Engineer: What is the target?

Analyst: A Shewanella signalling protein with an EAL domain, possibly represented here by that domain alone.

Engineer: The target sequence is MLNLSGLSLSCEYQPFVCPHTKHIHGYEALARFYLGQGQAIAPNLVFEQLHENSNALAAVEFQAKTFQLKHAPARQSLFVNVDPHAANGVHTQKLLDLLSSHPQLTVEIIENTCISDAELANQLFHQFKTANLNVALDDIGAPHSMLSVDLMMNVDYLKFDRHWLNLVAEPHGIALLSALIEFGKRTGKQCILEGIETEAQLQLARELNVDLVQGFLFKPWFIRPEQSERLIC

The starting design, a helical minibinder of 82 residues, is SMTATERLRERLRELQAEAAAGGDTEALRRRILLVQSALAATDEPDPDETPRQRRRKDYYRKGIVWTGEEGLRAVERAFARQ

Where is the site?

Analyst: It spans an acidic patch around the target's Glu28, Glu108 and Asp138, a helix carrying Asn44, Leu45, Phe47 and His51, and nearby loops. Every structure and binding outcome here is computed, not measured.

Engineer: In the opening round, binder Ala40, in helix 2, goes to Leu. True or false: this outperforms the starting design.

Analyst: False, it is predicted to underperform. The alanine's backbone hydrogen bonds to target Asn44, while the leucine variant has no reliable placement. A branched, greasy side chain may sit poorly beside that polar residue.

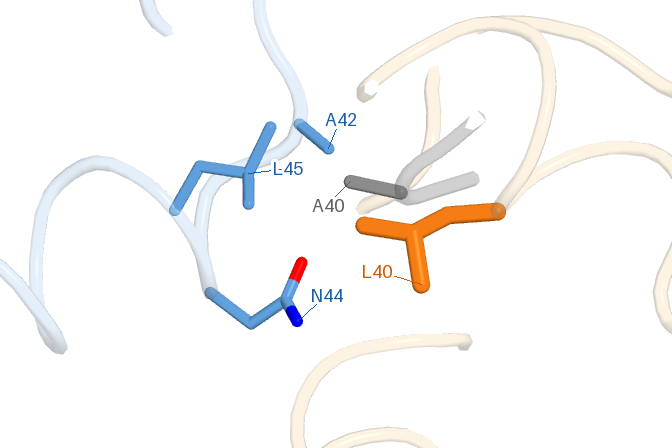
Binder Ala40 to Leu near target Ala42, Asn44 and Leu45, with the old side chain gray, the new one orange and target residues blue. Only one of the repeated predictions is pictured each time, with dashes for its possible hydrogen bonds; the text goes by what most predictions agree on, which may be fewer bonds.

Engineer: What about Arg61 to Asn, in the binder's helix 3? Worth it?

Analyst: Probably, yes. A large gain in binding is predicted, and this becomes the running best. Arginine only rests against target Asn44, whereas asparagine also hydrogen bonds to its side chain and backbone. The short amide seems well matched to this partner, outweighing losses such as the bond from binder Ala40.

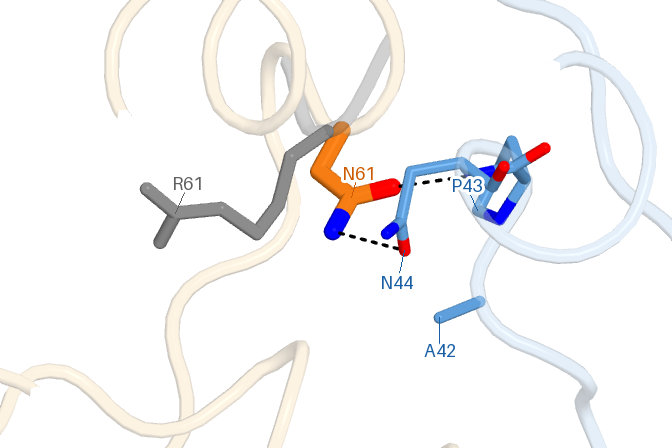
Binder Arg61 to Asn beside target Ala42, Pro43 and Asn44.

Engineer: Could Glu26 to Arg, Leu34 to Arg, Lys57 to Arg and Asn61 to Lys together give the binder a tighter hold?

Analyst: No, a much looser hold is predicted, with no dependable pose. Binder Leu34 lies against target Leu35 and Gln39, and lysine at 61 cannot reproduce the amide's pairing with target Asn44. Either change could hurt, but this round cannot separate the four.

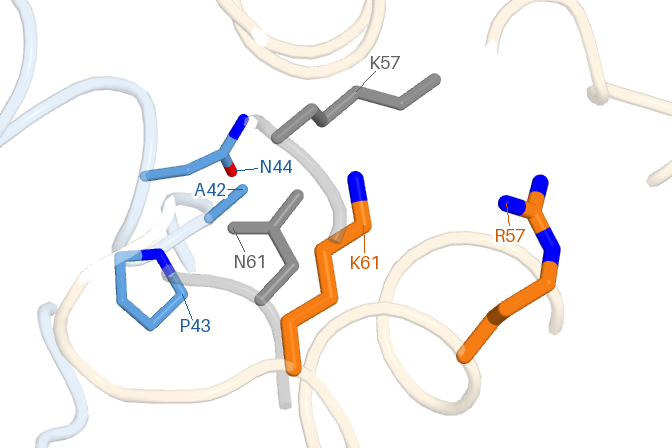
Binder Asn61 to Lys and Lys57 to Arg near target Ala42, Pro43 and Asn44.

Engineer: True or false: Gly63 to Pro, in the binder's loop after helix 3, outperforms the running best.

Analyst: False, it is predicted to fall far short. Glycine only grazes the target, and proline settles against target Gln14 and Phe216. Binder Lys62 gains a salt bridge to target Glu194 but loses its hydrogen bond to Asn81, and binder Tyr60 loses its bond to target His51. The rigid ring probably distorts the loop that positions them.

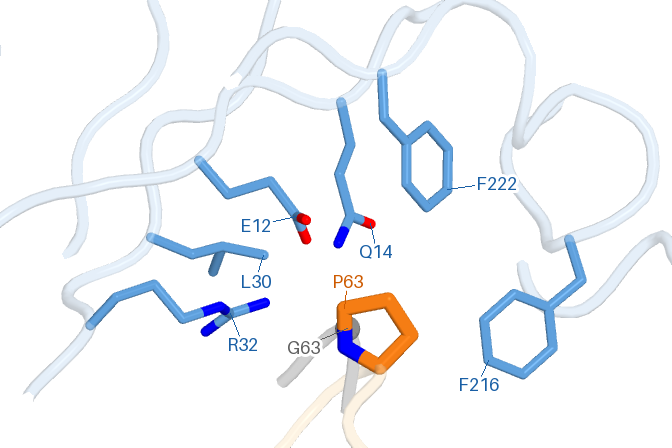
Binder Gly63 to Pro among target Glu12, Gln14, Leu30, Arg32, Phe216 and Phe222.

Engineer: Is Glu26 to Ala with Tyr60 to Asn worth it?

Analyst: Probably not; predicted binding falls sharply, and the binder finds no convincing position. Its Glu26 hardly reaches target Asn3, but its Tyr60 lies against target Asn44 and Phe47 and hydrogen bonds to His51 and Asp83. Asparagine lacks that ring and reach, making it the likelier cause, though it is not isolated.

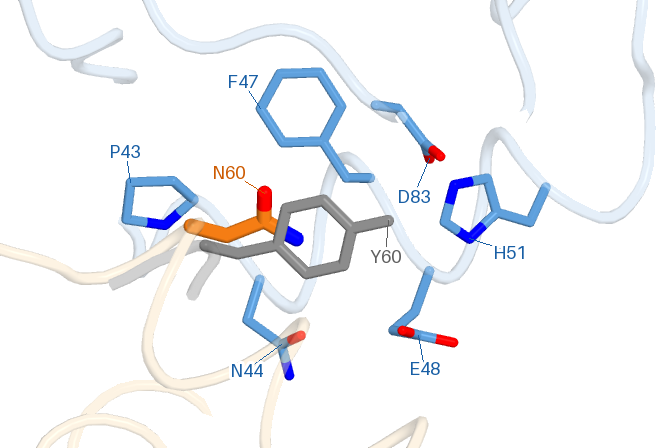
Binder Tyr60 to Asn near target Asn44, Phe47, His51 and Asp83.

Engineer: Could Arg56 to Tyr, in helix 3, tighten the binder's hold?

Analyst: No, the modelled hold is far looser, and the placement becomes uncertain. The arginine only brushes target Glu48, so its contacts do not explain the size of the drop. Positive charge may matter near this acidic surface, or the ring may not fit.

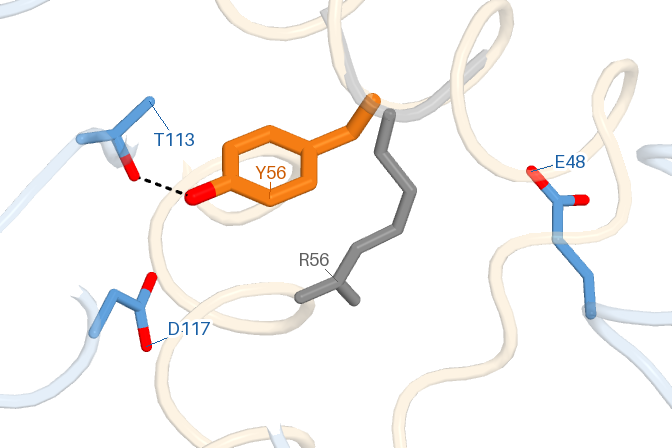
Binder Arg56 to Tyr with target Glu48, Thr113 and Asp117.

Engineer: True or false: combining Glu26 to Lys, Ser37 to Leu, Tyr59 to Arg and Tyr60 to Arg beats the running best.

Analyst: False, it is predicted to do far worse, with no trustworthy pose. Binder Ser37 hydrogen bonds to the backbone of target Ala40 and Ala42, which leucine's side chain cannot do. Binder Tyr59 rests on target Asn81 and Ile110, and the Tyr60 ring goes too. With so much changed, no single substitution takes the blame.

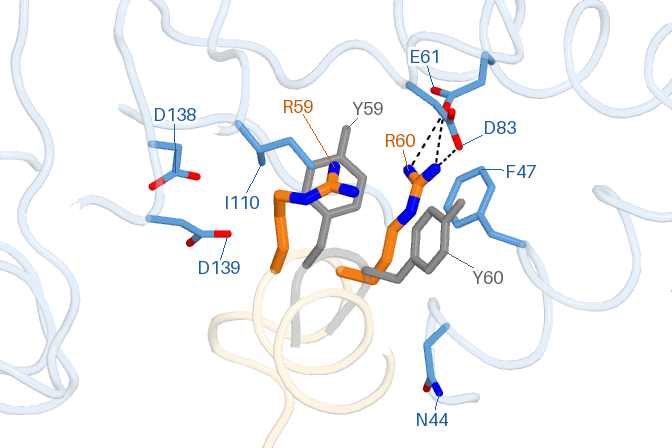
Binder Tyr60 to Arg and Tyr59 to Arg near target Asn44, Phe47, Asp83, Ile110, Asp138 and Asp139.

Engineer: And Ser37 to Lys alone, in helix 2? Worth it?

Analyst: Probably not; a steep fall in binding is predicted. Serine tucks against target Ile41 and bonds to the backbone on either side, while the lysine variant has no settled position. That close approach likely suits a small hydroxyl side chain and leaves little room for a long, charged one.

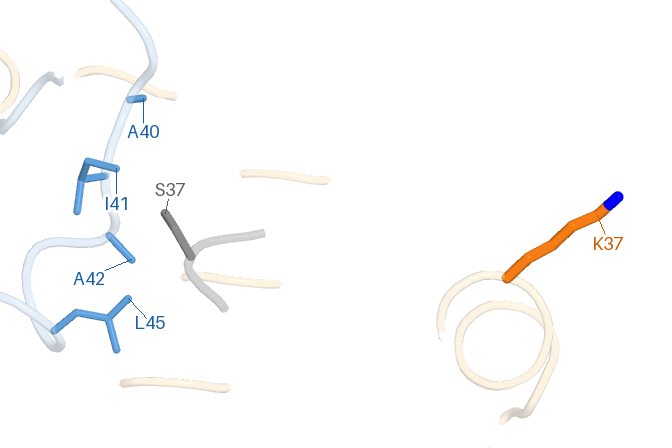
Binder Ser37 to Lys, with the variant laid onto the earlier design's pose, beside target Ala40, Ile41, Ala42 and Leu45.

Engineer: Could Lys57 to Pro give a tighter hold?

Analyst: No, a far looser one is expected. Lysine leans on target Asn44, whereas proline meets target Ile110. Despite new contacts elsewhere, binder Pro51 leaves target His144, and binder Arg55 loses its bond to the backbone of target Glu111. Proline cannot donate a backbone hydrogen bond, so it probably disturbs helix 3.

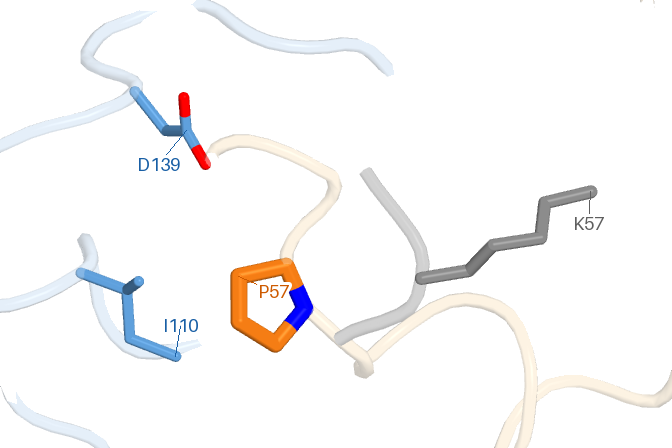
Binder Lys57 to Pro, with the old binder laid onto the new pose, near target Ile110 and Asp139.

Engineer: True or false: Tyr59 to Met, also in helix 3, outperforms the running best.

Analyst: False, predicted binding is far weaker. Methionine keeps the contact with target Ile110 but gives up Asn81 and the hydrogen bond to the Val82 backbone. The binder shifts, and its Tyr60 loses the bond to target His51. Methionine may favor that altered seating, which could matter more than the missing ring.

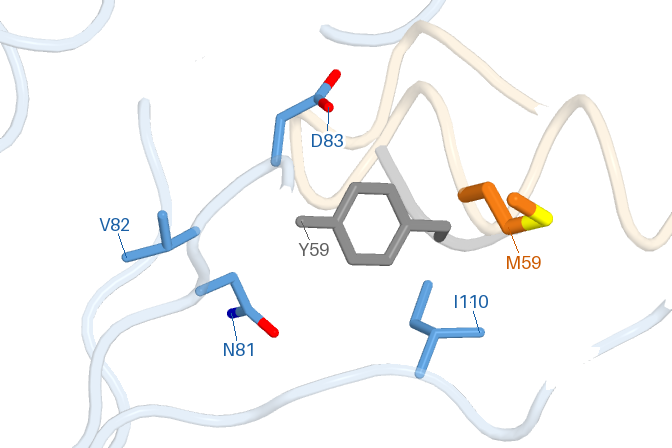
Binder Tyr59 to Met near target Asn81, Val82, Asp83 and Ile110.

Engineer: How about Arg29 to Ile, Leu33 to Tyr, Arg52 to Tyr and Tyr59 to Val? Worth it?

Analyst: Probably not; binding is predicted to fall. In helix 2, Ile29 picks up target Leu2, and Tyr33 keeps leucine's partners. In helix 3, Tyr52 trades a salt bridge with target Asp117 for hydrogen bonds to Asp83 and His85. Binder Val59 still touches target Asn81 and Ile110 but lacks the backbone bond. The lost polar pairings may outweigh the gains, though none is isolated.

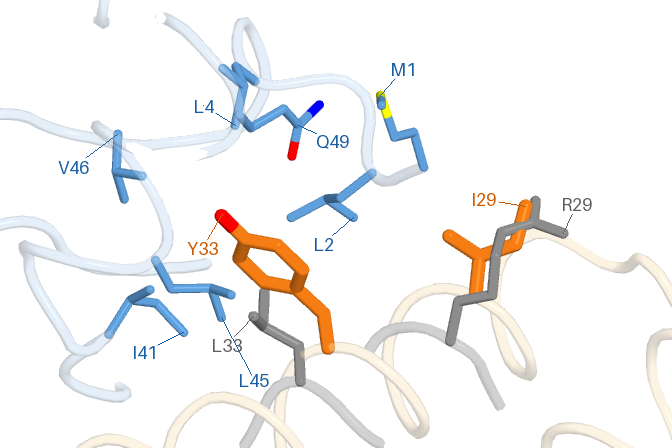
Binder Leu33 to Tyr and Arg29 to Ile near target Met1, Leu2, Ile41 and Leu45.

Engineer: Could Arg29 to Lys with Arg30 to Ala tighten the hold?

Analyst: No, the predicted hold stays similar, so neither is kept. These helix 2 arginines only skim target Met1 and Leu35, respectively. Lysine makes no lasting contact and alanine still skims Leu35, suggesting that both positions are peripheral.

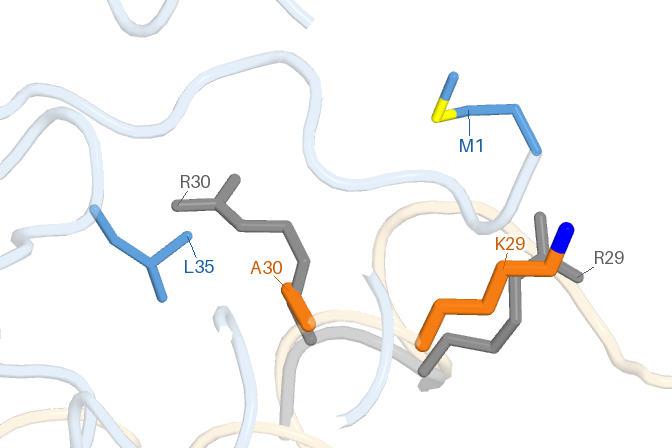
Binder Arg30 to Ala and Arg29 to Lys near target Met1 and Leu35.

Engineer: True or false: Lys57 to Arg with Asp58 to Arg outperforms the running best.

Analyst: True, it is predicted to bind better, and both carry forward. Binder position 57 still rests on target Asn44. Binder Asp58 has no stable partner, while arginine there forms a salt bridge with target Asp161. That charge reversal plausibly helps, though the two substitutions share the result.

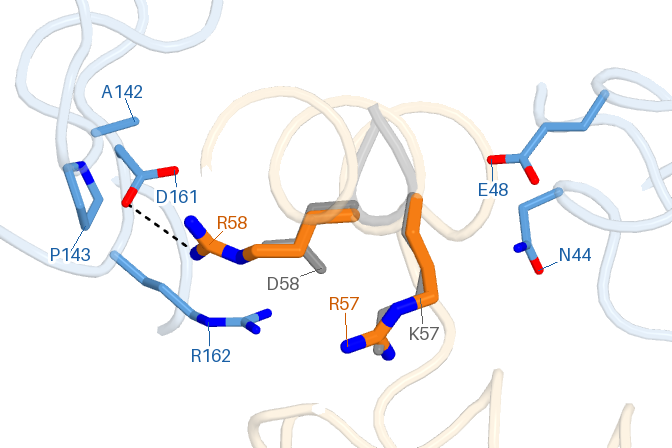
Binder Asp58 to Arg and Lys57 to Arg near target Asn44, Glu48, Asp161 and Arg162.

Engineer: Is the binder's Ala40 to Gln worth it?

Analyst: Not for binding; no real change is expected, and alanine stays. Glutamine keeps alanine's contact with target Leu45 and adds packing and a hydrogen bond with Asn44, while binder Arg55 loses touch with target Ser145. A flexible polar chain seems tolerated where leucine fares poorly, although the surrounding design differs between those rounds.

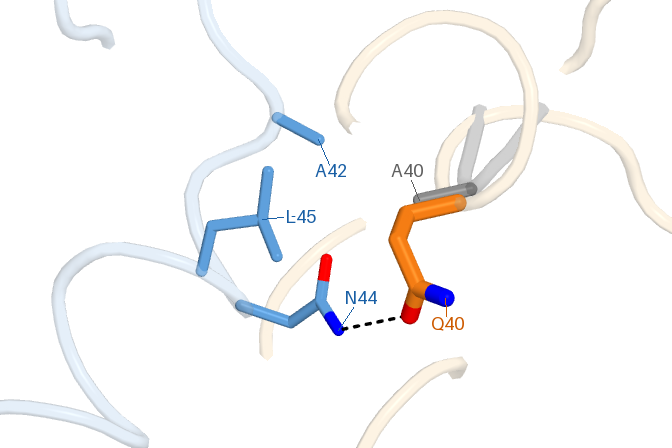
Binder Ala40 to Gln beside target Ala42, Asn44 and Leu45.

Engineer: Could Arg52 to Leu, Arg55 to Tyr, Arg57 to Gln and Tyr59 to Met give a tighter hold?

Analyst: No, a much looser hold is predicted, without a credible pose. Binder Arg52 pairs with target Asp117, and binder Arg55 lies along the target loop around Thr113, bonding to the Glu111 backbone. Stripping positive charge from helix 3 may hurt, but Tyr59 to Met is also harmful alone in an earlier design.

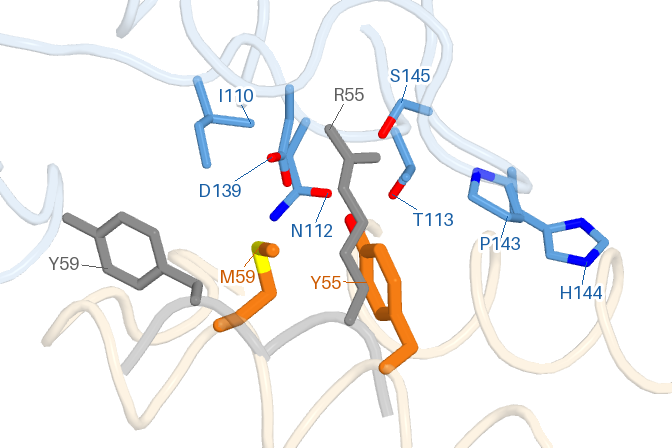
Binder Arg55 to Tyr and Tyr59 to Met near target Ile110, Asn112, Thr113, Asp139 and Ser145.

Engineer: True or false: Ser37 to Thr, Tyr59 to Ser, Arg81 to Gln and Gln82 to Met together beat the running best.

Analyst: True, better binding is predicted, and all four are kept. Binder Thr37 retains the bond to the backbone of target Ala42 and the contact with Ile41, and now packs against Ala42 too. Binder Gln81 hydrogen bonds to target Gln39, which arginine only grazes, and position 82 has no steady partner either way. Binder Ser59 scarcely reaches target Ile110 and Asp139, so the tyrosine is dispensable in this combination. No substitution can be credited alone.

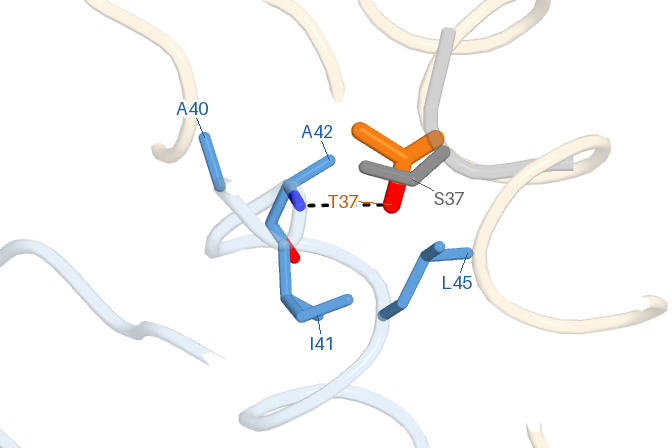
Binder Ser37 to Thr beside target Ala40, Ile41, Ala42 and Leu45.

Engineer: Which design is best overall?

Analyst: That last one, which has a confidently modelled interface and is predicted to bind far better than the start. It carries Thr37, Arg57, Arg58, Ser59, Asn61, Gln81 and Met82.

Its sequence is SMTATERLRERLRELQAEAAAGGDTEALRRRILLVQTALAATDEPDPDETPRQRRRRRSYNKGIVWTGEEGLRAVERAFAQM

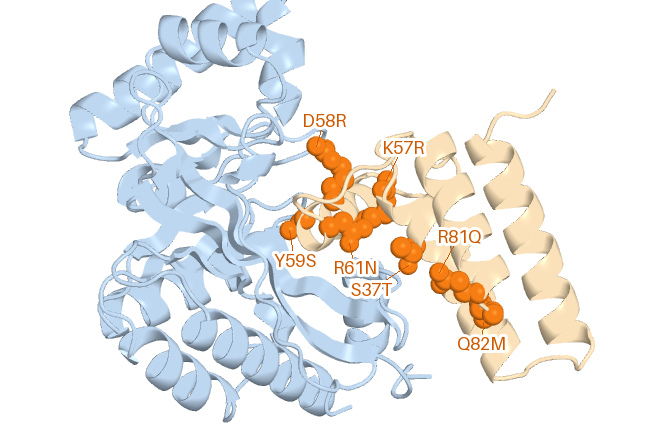
The whole final complex, with the target pale blue, the binder pale orange and side chains that differ from the start as orange spheres.

Engineer: So what does this target want from a binder?

Analyst: The predictions favor an intact helix 3, with a short amide at 61 for target Asn44, the clearest single gain, and tyrosine at 60 for target Phe47, His51 and Asp83. Binder Lys62 reaches the target's acidic Glu28, Glu108 and Asp138, and binder Ile64 and Val65 cover target Pro43 and Phe216, though none of those three is varied.

They also favor arginine at binder positions 52, 55 and 56, and at 57 and 58 as a pair. Arg58 is less certain, since in the final model it sits near the like charge of target Arg162, without the bridge to Asp161. Helix 2 does best with a small hydroxyl side chain at 37, and its leucines at 33 and 34 supply packing against target Ile41, Leu45 and Leu35.

The predictions argue against proline at binder positions 57 and 63, lysine at 37, leucine at 40, tyrosine at 56 and methionine at 59, although serine at 59 is accepted in combination.